# Antibody Fv variants against UPF0434 protein B1813_09265

The binder covers a loop-rich surface of UPF0434 protein B1813_09265 from Actinomycetes. One loop presents an aspartate and a histidine among prolines, another runs into a strand bearing an arginine, and a neighbouring stretch mixes hydrophobic and acidic side chains. All structures and outcomes here are computed, not measured.

Target sequence: MAVTLDPQLLDILACPAPDHAPLTPGTPEDPEADALTCTSCGRVYEVRDGIPVLLLDEAVIADESASSDVPPDAEKSTSDGA

Starting design: VH: QVQLQESGPGLVKPSETLSLTCTVSGFSVSDYALHWVRQAPGKGLEWLGVINNAGRPYYNTPFTSRLTISVDTSKNQFSLKLSSVTAADTAVYYCAREPYGAFDHWGQGTLVTVSS VL: EIVLTQSPDFQSVTPKEKVTITCRASQSVHKYLHWYQQKPDQSPKLLIKHATKLVSGIPSRFSGSGSGTDFTLTINSLEAEDAATYYCQQDGYEPVTFGQGTKLEIK

Computed backbone of the complex, before any changes:
């Protein structure tokens, strides 16, 4: 299911990790996933029945190969966030 | 090349405000969470706080009444002000960049001595 | 706050030997634990992120293991340049905390 959060709610939600950074809908692999991903630490939080589960114990780390950790010249044609 | 560099006075009198600037290059201050960490001489590392990629600061509990972290995107800098300093605030101060929860690049550090 | 307790505080070691440093968290931080090397008069240098992931450019003799509360940094075949203080750091919970450090010296 796609994430259907109110845009105003999304603006005030923050990652529960120490960075408290904004969250973006989905995962790097699937923008339509029922999840929120931290724009700084990359933690992924599930959305259950339209309710974000912002619990550090349940978070997973998004695939770091989709981040700027990978050198640009490694023939990775695109990198989100790069 | 990603670089961070701290600057500011190395000597501050007790009860005054410690003020430091971190100048960054190779990235925009608005794209990362940016942290201040300090290390008293001969001691371990102590996290002071963060200003995240949305420009919101968060502080370690002991410093919430004295610490201000801010960002100046036009100069590509972020800064620290610590008021009412004592000798216990004598330390090397580091700025650091955070992607993914770890500090992947650090400034060289600057020693600030609080002394009369 | 999460207390990270490292062992040992200090170790004098012979080059080429295997070195193991532990970090124990006061409650689970899952994989949100990172390792740094700090040489005298230098800033910390990130070695390992998320418990096990070796950072690009770090020699392969460094490795990390563990999750939850018990973590290990291993240096296989120690080099003289590895004399430094090593810190673990967690960002699983606010505030960010560091271990007290482990100083390695080379005999």
């Amino acid at each position: 299911m796609a994430v259907t959060l109110d845009p105003q709610l999304l603006d005030i939600l923050a990652c529960p990790a120490p960075d408290h950074a904004p969250l973006t809908p989905g995962t790097p692999e699937d923008p339509e996933a029922d999840a929120l991903t931290c724009t700084s630490c990359g933690r992924v939080y599930e959305v259950r029945d339209g309710i974000p589960v912002l619990l550090l114990d349940e978070a997973v780390i998004a695939d770091e190969s989709a981040s700027s950790d990978v050198p640009p010249d490694a023939e990775k044609s695109t990198s989100d966030g790069a | 090349q990603v670089q961070l560099q701290e600057s500011g006075p190395g000597l501050v009198k007790p009860s005054e405000t410690l003020s430091l600037t971190c100048t960054v290059s190779g990235f925009s201050v608005s794209d990362y969470a940016l942290h201040w960490v300090r290390q008293a001489p001969g001691k371990g590392l102590e996290w002071l706080g963060v200003i995240n990629n949305a420009g919101r600061p968060y502080y370690n509990t002991p410093f919430t009444s004295r610490l201000t972290i801010s960002v100046d995107t036009s100069k590509n800098q972020f800064s620290l002000k610590l008021s009412s300093v004592t000798a216990a605030d004598t330390a090397v101060y580091y700025c650091a960049r955070e992607p993914y929860g770890a500090f992947d690049h650090w400034g060289q550090g600057t020693l600030v001595t609080v002394s009369s | 706050e999460i207390v990270l307790t490292q062992s040992p505080d200090f170790q004098s070691v012979t080059p080429k030997e295997k070195v193991t440093i532990t970090c124990r968290a006061s409650q689970s931080v899952h994989k949100y634990l990172h390792w740094y090397q700090q040489k005298p008069d230098q800033s910390p240098k990130l070695l390992i992120k998320h418990a096990t992931k070796l950072v690009s450019g770090i020699p392969s003799r460094f490795s990390g293991s563990g999750s939850g509360t018990d973590f290990t940094l291993t240096i296989n075949s120690l080099e003289a340049e590895d004399a430094a203080t090593y810190y673990c750091q967690q960002d699983g919970y606010e505030p960010v905390t560091f271990g007290q450090g482990t100083k390695l010296e080379i005999k």

Numbering is sequential along each chain. Binder residues are marked VH or VL, and unmarked residues belong to the target.

## Round 1: VH Ala33→Ile

VH Ala33, in CDR-H1, lightly contacts Asp19 and Ser40. When isoleucine is modeled here, the complex is greatly destabilized, and the start is retained. No reliable pose emerges, possibly because a branched side chain does not fit.

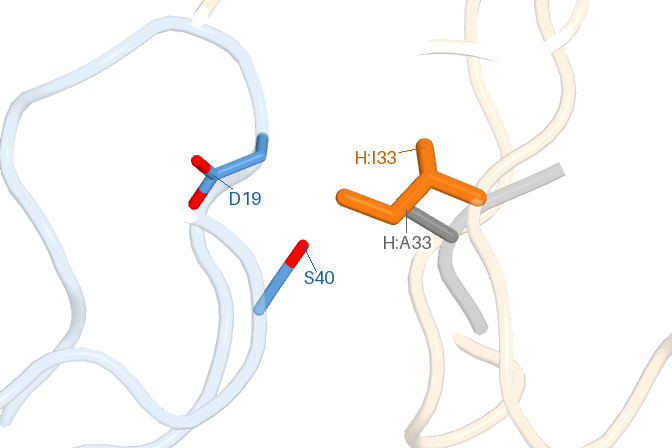
VH Ala33→Ile beside Asp19 and Ser40, with the old side chain gray, the new one orange and target residues blue. The close-ups each come from a single predicted structure, whose polar contacts are dashed; a bond that most other predictions lack is treated as absent in the text.

## Round 2: VH Pro99→Tyr

VH Pro99, in CDR-H3, grazes Ser40. As a result of the edit, predicted affinity increases sharply, making this the best design so far. The tyrosine brushes Glu64 and Pro72, and in a shifted pose VL Tyr32 hydrogen-bonds to the Leu56 backbone. These modest contacts hardly explain the gain; removing proline may let the loop settle more favorably.

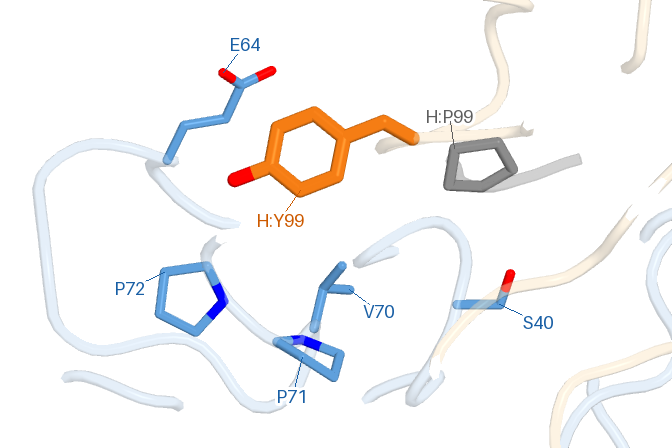
VH Pro99→Tyr with Ser40, Glu64 and Pro72.

## Round 3: VH Asp31→Asn/VH Ala54→Ser/VL Tyr93→Ser

VH Asp31 has no lasting contact, VH Ala54 rests on Pro22, and VL Tyr93 lies against Leu56. If these edits are introduced, the predicted verdict is impaired binding, so they are dropped. VH Ser54 keeps Pro22, but VL Ser93 leaves Leu56 and only grazes Pro18. Losing that hydrophobic contact may outweigh new packing around Asp19, though no edit is isolated.

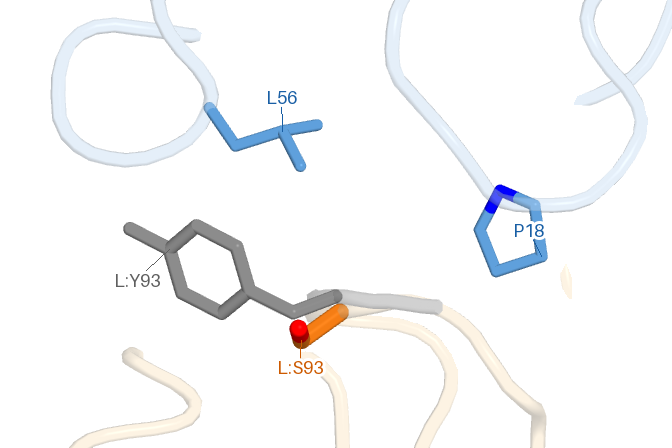
VL Tyr93→Ser with Pro18 and Leu56.

## Round 4: VH Tyr58→Phe/VL Gly92→Phe/VL Glu94→Ser

VH Tyr58 lies against His20. In CDR-L3, VL Gly92 skims Ala17, Pro18, Arg43 and Leu56, while VL Glu94 contacts Pro18 and hydrogen-bonds to His20. In the model, the variant looks like a better binder than the best design so far and replaces it.

VL Phe92 covers Leu56 and Asp57 and makes a backbone hydrogen bond to Arg43. VH Phe58 keeps His20, VL Ser94 keeps only Pro18, and VH Ala33, VH Val50 and VH Glu98 close around Asp19. The added packing plausibly outweighs the lost hydrogen bonds to His20 and Leu56.

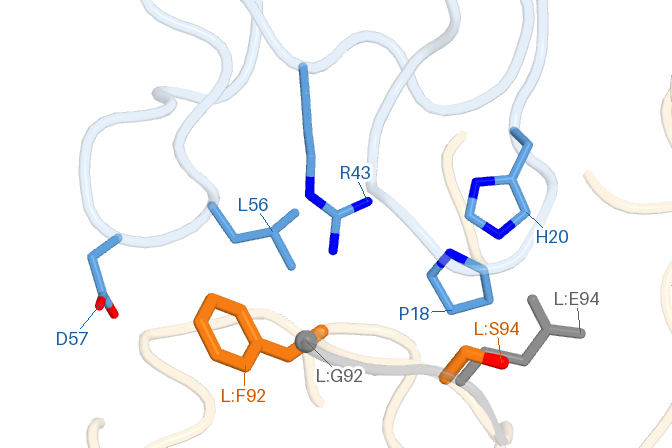
VL Gly92→Phe/VL Glu94→Ser with Pro18, His20, Arg43, Leu56 and Asp57.

## Round 5: VL Ser94→Glu

VL Ser94 sits against Pro18. For this reversion, predicted binding persists about unchanged, and serine stays. Glutamate regains the His20 hydrogen bond while VH packing around Asp19 is lost, so the effects may cancel.

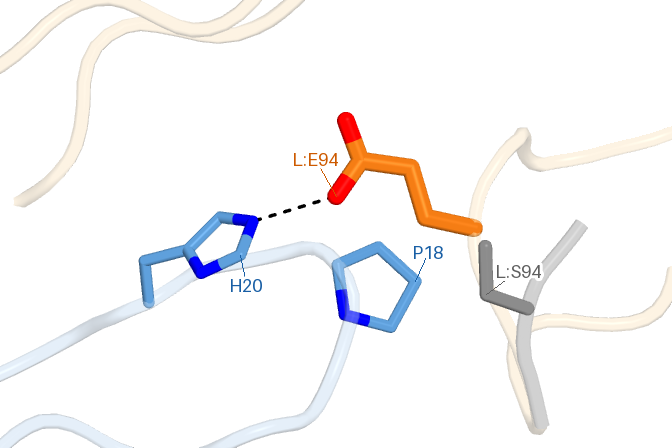
VL Ser94→Glu with Pro18 and His20.

## Round 6: VH Tyr100→Leu/VL Asp91→Glu/VL Val96→Tyr

VH Tyr100 bonds backbone to backbone with Ser40 and contacts Cys41, Gly42 and Ser67. VL Asp91 forms a salt bridge and a backbone hydrogen bond with Arg43, and VL Val96 meets Pro18. When the edits are modeled, the complex is strongly destabilized, and none is kept.

The Ser40, Arg43 and Pro18 contacts survive, but VH Leu100 loses the ring's packing and VL Phe92 leaves Asp57. The missing aromatic surface may be responsible, as may crowding by the larger VL side chains.

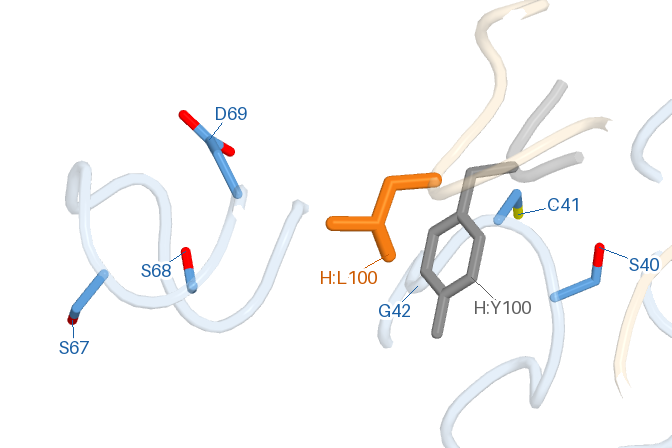
VH Tyr100→Leu with Ser40, Cys41, Gly42 and Ser67.

## Round 7: VH Phe58→Tyr

VH Phe58, in CDR-H2, rests on His20. With the hydroxyl restored, predicted affinity holds, and phenylalanine stays. Either ring contacts His20, so the hydroxyl seems dispensable. Together with round 5, this points to VL Gly92→Phe as the likely source of the round 4 gain.

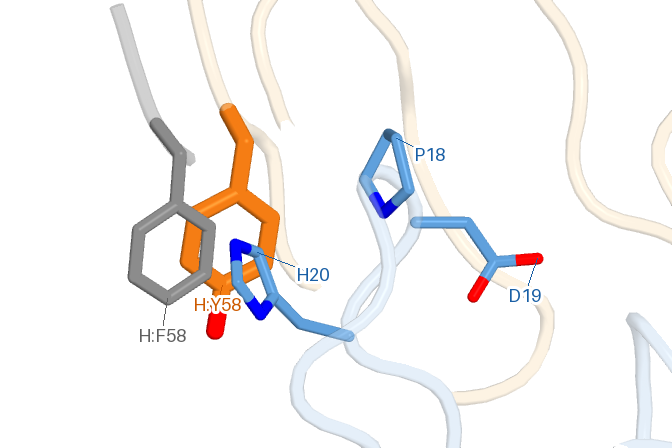
VH Phe58→Tyr with Pro18, Asp19 and His20.

## Round 8: VH Asn52→Asp

VH Asn52, in CDR-H2, hydrogen-bonds to the backbone of Asp19 and His20 and touches Ala21. If aspartate is introduced, the predicted verdict is severe impairment, so asparagine stays. VH Asp52 keeps Ala21 but loses the hydrogen bonds, although VH Arg56 now reaches the His20 backbone. Aspartate probably suffers because it lacks the amide's donor group and brings negative charge near Asp19.

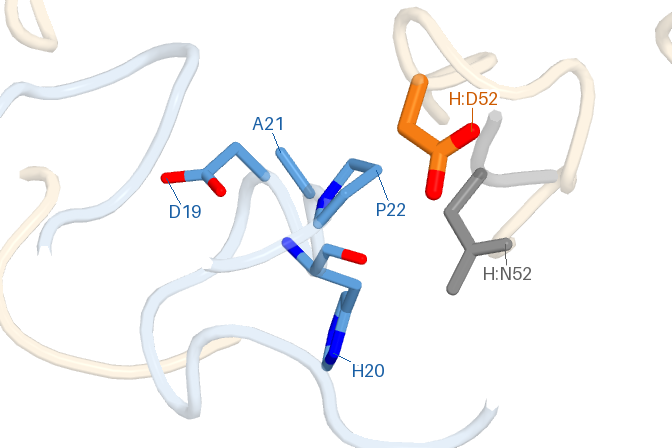
VH Asn52→Asp with Asp19, His20, Ala21 and Pro22.

## Round 9: VH Asn53→Ser/VH Phe58→Tyr/VH Glu98→Met

VH Asn53 hydrogen-bonds to Thr39, and VH Phe58 contacts His20. VH Glu98 hydrogen-bonds to Ser40 and lies against Asp19 despite their like charges. The modeled variant looks like a far worse binder than the best design so far and is set aside.

VH Tyr58 keeps His20, while VH Ser53 and VH Met98 make only glancing contacts. Since the ring swap is neutral alone, the lost hydrogen bonds probably cost more than any relief of repulsion returns.

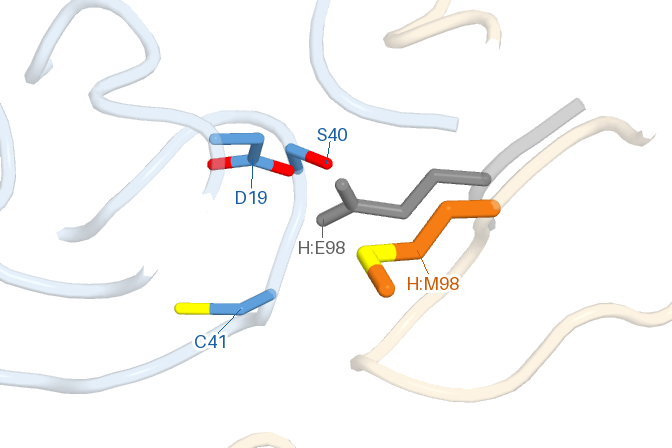
VH Glu98→Met with Asp19, Ser40 and Cys41.

## Round 10: VH Asn52→Val/VH Asn53→Leu/VL His50→Asn

The two VH asparagines bond to the Asp19–His20 backbone and to Thr39, while VL His50, in CDR-L2, contacts Ile61. For this variant, predicted binding deteriorates greatly, and the edits are discarded. The pose is too uncertain to assign contacts, but nonpolar side chains cannot replace the amide hydrogen bonds, which may explain the loss.

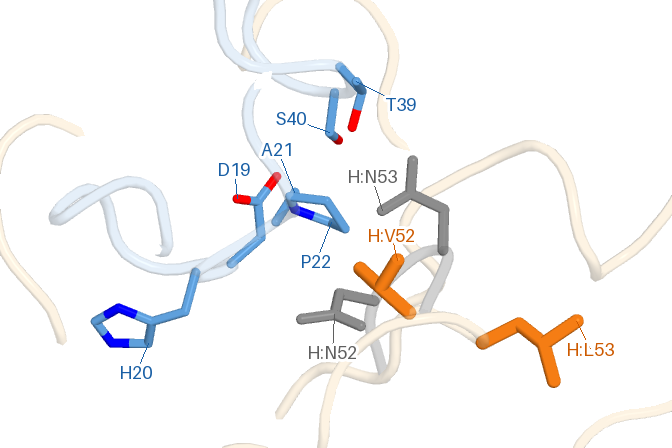
VH Asn52→Val/VH Asn53→Leu laid onto the earlier design's pose, with Asp19, His20 and Thr39.

## Round 11: VH Asn52→Phe/VL Lys49→Arg/VL Asp91→His

VH Asn52 holds the Asp19–His20 backbone and VL Asp91 pairs with Arg43; the framework residue VL Lys49 has no stable contact in this design. When the edits are modeled, the complex is heavily destabilized, and none is carried forward. No dependable pose results. Removing both a hydrogen-bonding amide and a salt-bridging acid is a plausible cause.

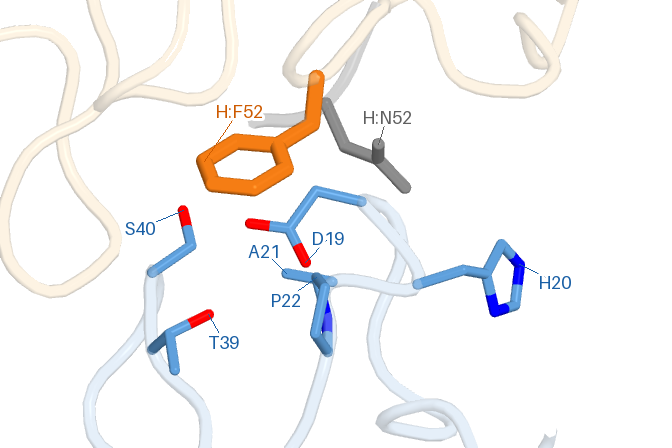
VH Asn52→Phe laid onto the earlier design's pose, with Asp19, His20, Ala21 and Pro22.

## Round 12: VH Asn52→Lys/VH Ala54→Val/VH Tyr100→His

VH Asn52 and VH Ala54 line the loop from Asp19 to Pro22, and VH Tyr100 contacts Ser40, Cys41, Gly42 and Ser67. As a result of the edits, predicted affinity decreases steeply, and the best design so far stands. The variant cannot be placed reliably, so contacts offer no explanation, though the larger CDR-H2 side chains may crowd the target loop.

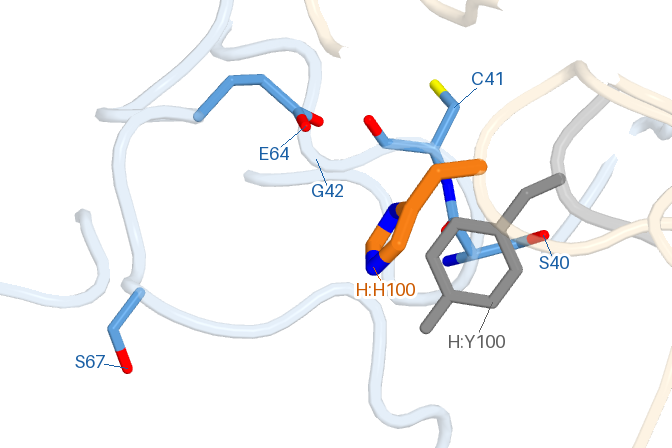
VH Tyr100→His with Ser40, Cys41, Gly42, Glu64 and Ser67.

## Round 13: VH Phe58→Tyr/VL Lys31→Ile/VL Tyr93→Asp

VH Phe58 contacts His20, VL Tyr93 contacts Leu56, and VL Lys31, in CDR-L1, has no consistent partner. If these edits are introduced, the predicted verdict is improved binding, and the variant becomes the best design so far.

In the shifted pose, VH Tyr58 and VL Asp93 keep their predecessors' partners, and VL Ile31 brushes Ile61. Round 7 suggests that the gain comes from one or both VL edits, but the contacts do not explain it.

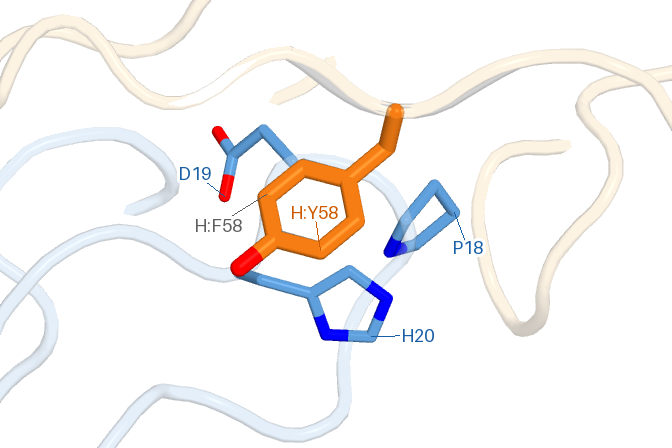
VH Phe58→Tyr with Pro18, Asp19 and His20, the old binder laid onto the new pose.

## Round 14: VH Asn52→Tyr/VL Ile31→Met/VL Lys49→Asn

VH Asn52 bonds to the Asp19–His20 backbone, VL Ile31 grazes Ile61, and VL Lys49 now forms a salt bridge with Glu64. The modeled variant looks like a worse binder than the best design so far and is not kept. VH Tyr52 lies on Ala21 and Pro22, and VL Met31 on Ile61. This packing apparently fails to repay the lost backbone bonds and salt bridge.

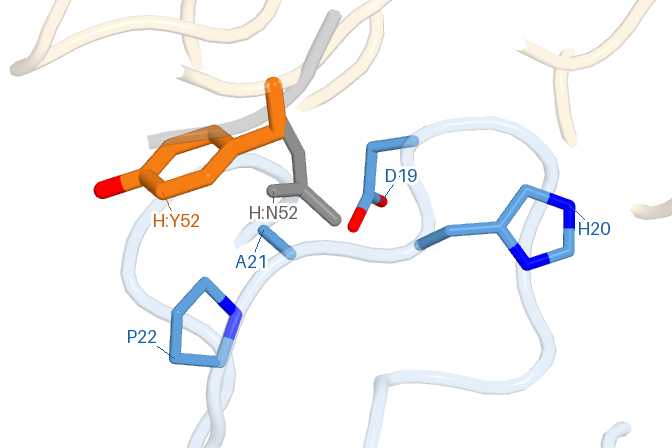
VH Asn52→Tyr with Asp19, His20, Ala21 and Pro22.

## Round 15: VH Asn52→Tyr

VH Asn52, with its backbone bonds and Ala21 contact, is now edited alone. For this variant, predicted binding deteriorates, and asparagine remains. Tyrosine again trades those bonds for packing against Ala21 and Pro22, while VH Val50 loses Asp19, VH Asn53 loses Thr39 and VH Ala54 loses Pro22. The ring probably displaces CDR-H2, which could suffice to explain round 14.

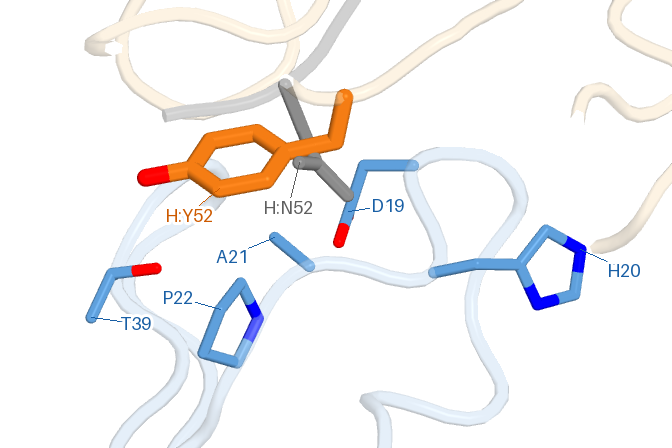
VH Asn52→Tyr with Asp19, His20, Ala21, Pro22 and Thr39.

## Round 16: VH Tyr32→Phe/VH Ala33→Leu/VH His105→Gly

VH Ala33 sits against Asp19, while VH Tyr32 skims Pro72 and VH His105 skims Glu75. When the edits are modeled, the complex is greatly destabilized, and they are dropped.

VH Phe32 contacts Pro72 and Asp73, VH Leu33 contacts Asp19 and Ser40, and VH Gly105 has no lasting partner. However, VH Val50 and VH Glu98 lose their packing with Asp19, and VH Asn52 loses Ala21. Crowding at VH position 33 would agree with round 1, though glycine may also loosen CDR-H3.

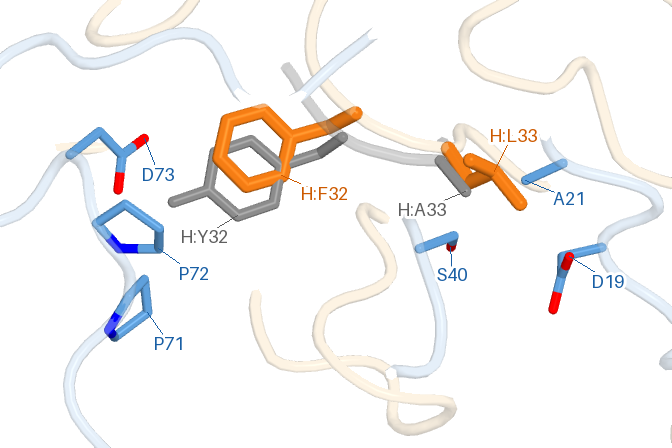
VH Tyr32→Phe/VH Ala33→Leu with Asp19, Ser40, Pro72 and Asp73.

## Round 17: VL His30→Gln/VL Tyr32→Leu/VL Ser94→Val

VL His30 touches and hydrogen-bonds to Asp57, VL Tyr32 spans Arg43 and Ile61, and VL Ser94 meets Pro18. As a result of the edits, predicted affinity decreases, and none is adopted. VL Gln30 bonds to the Asp57 backbone and VL Val94 keeps Pro18, but VL Leu32 reaches only Ile61, which VL His50 releases. Losing the aromatic face against Arg43 may contribute.

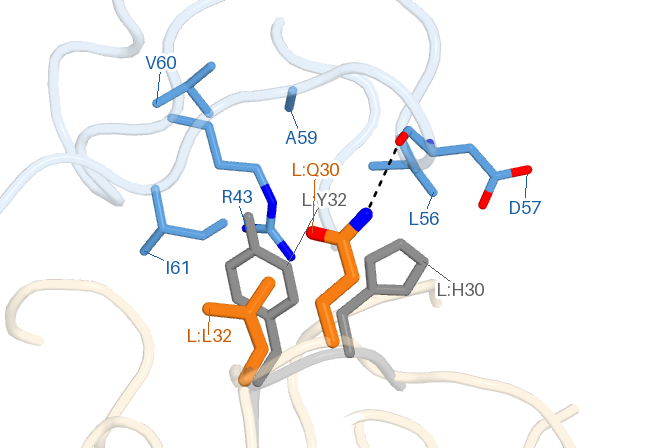
VL His30→Gln/VL Tyr32→Leu with Arg43, Asp57 and Ile61.

## VH Pro99→Tyr/VL Lys31→Ile/VL Gly92→Phe/VL Tyr93→Asp/VL Glu94→Ser

The best design overall is the round 13 variant, which carries these net edits. It is predicted to bind far better than the start, with a confidently modeled interface.

Final design: VH: QVQLQESGPGLVKPSETLSLTCTVSGFSVSDYALHWVRQAPGKGLEWLGVINNAGRPYYNTPFTSRLTISVDTSKNQFSLKLSSVTAADTAVYYCAREYYGAFDHWGQGTLVTVSS VL: EIVLTQSPDFQSVTPKEKVTITCRASQSVHIYLHWYQQKPDQSPKLLIKHATKLVSGIPSRFSGSGSGTDFTLTINSLEAEDAATYYCQQDFDSPVTFGQGTKLEIK

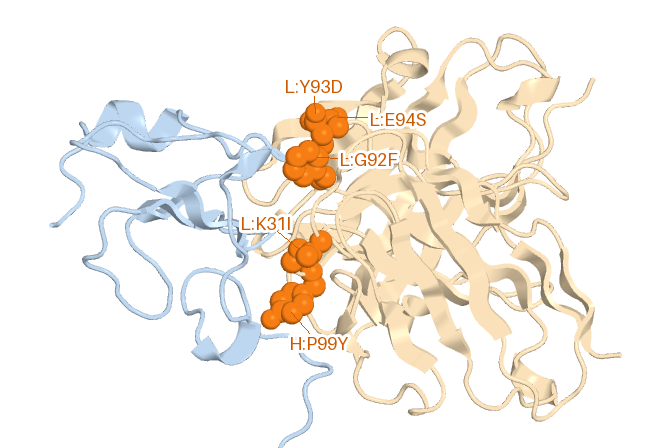
The whole final complex, with the target pale blue, the binder pale orange and side chains that differ from the start as orange spheres.

## What the target wants from a binder

Along Pro18 to Pro22 and at Thr39 and Ser40, the predictions favor a close, largely polar fit. The clearest preferences are a small alanine at VH 33 and an asparagine at VH 52 to bond with the target backbone. Either phenylalanine or tyrosine serves at VH 58, and combined edits suggest keeping VH Asn53, VH Glu98 and VH Tyr100. At VH 99, tyrosine is strongly preferred to proline.

Around Arg43, Leu56 and Ile61, the predictions favor phenylalanine over glycine at VL 92 and, less certainly, an aspartate at VL 91 and an aromatic ring at VL 32. VL Ile31 and VL Asp93 are supported only as a pair, while VL 94 accepts serine or glutamate.

The predictions argue against bulk at VH 33, an acid or a large ring at VH 52, and trading the hydrogen bonds of CDR-H2 for extra hydrophobic contact.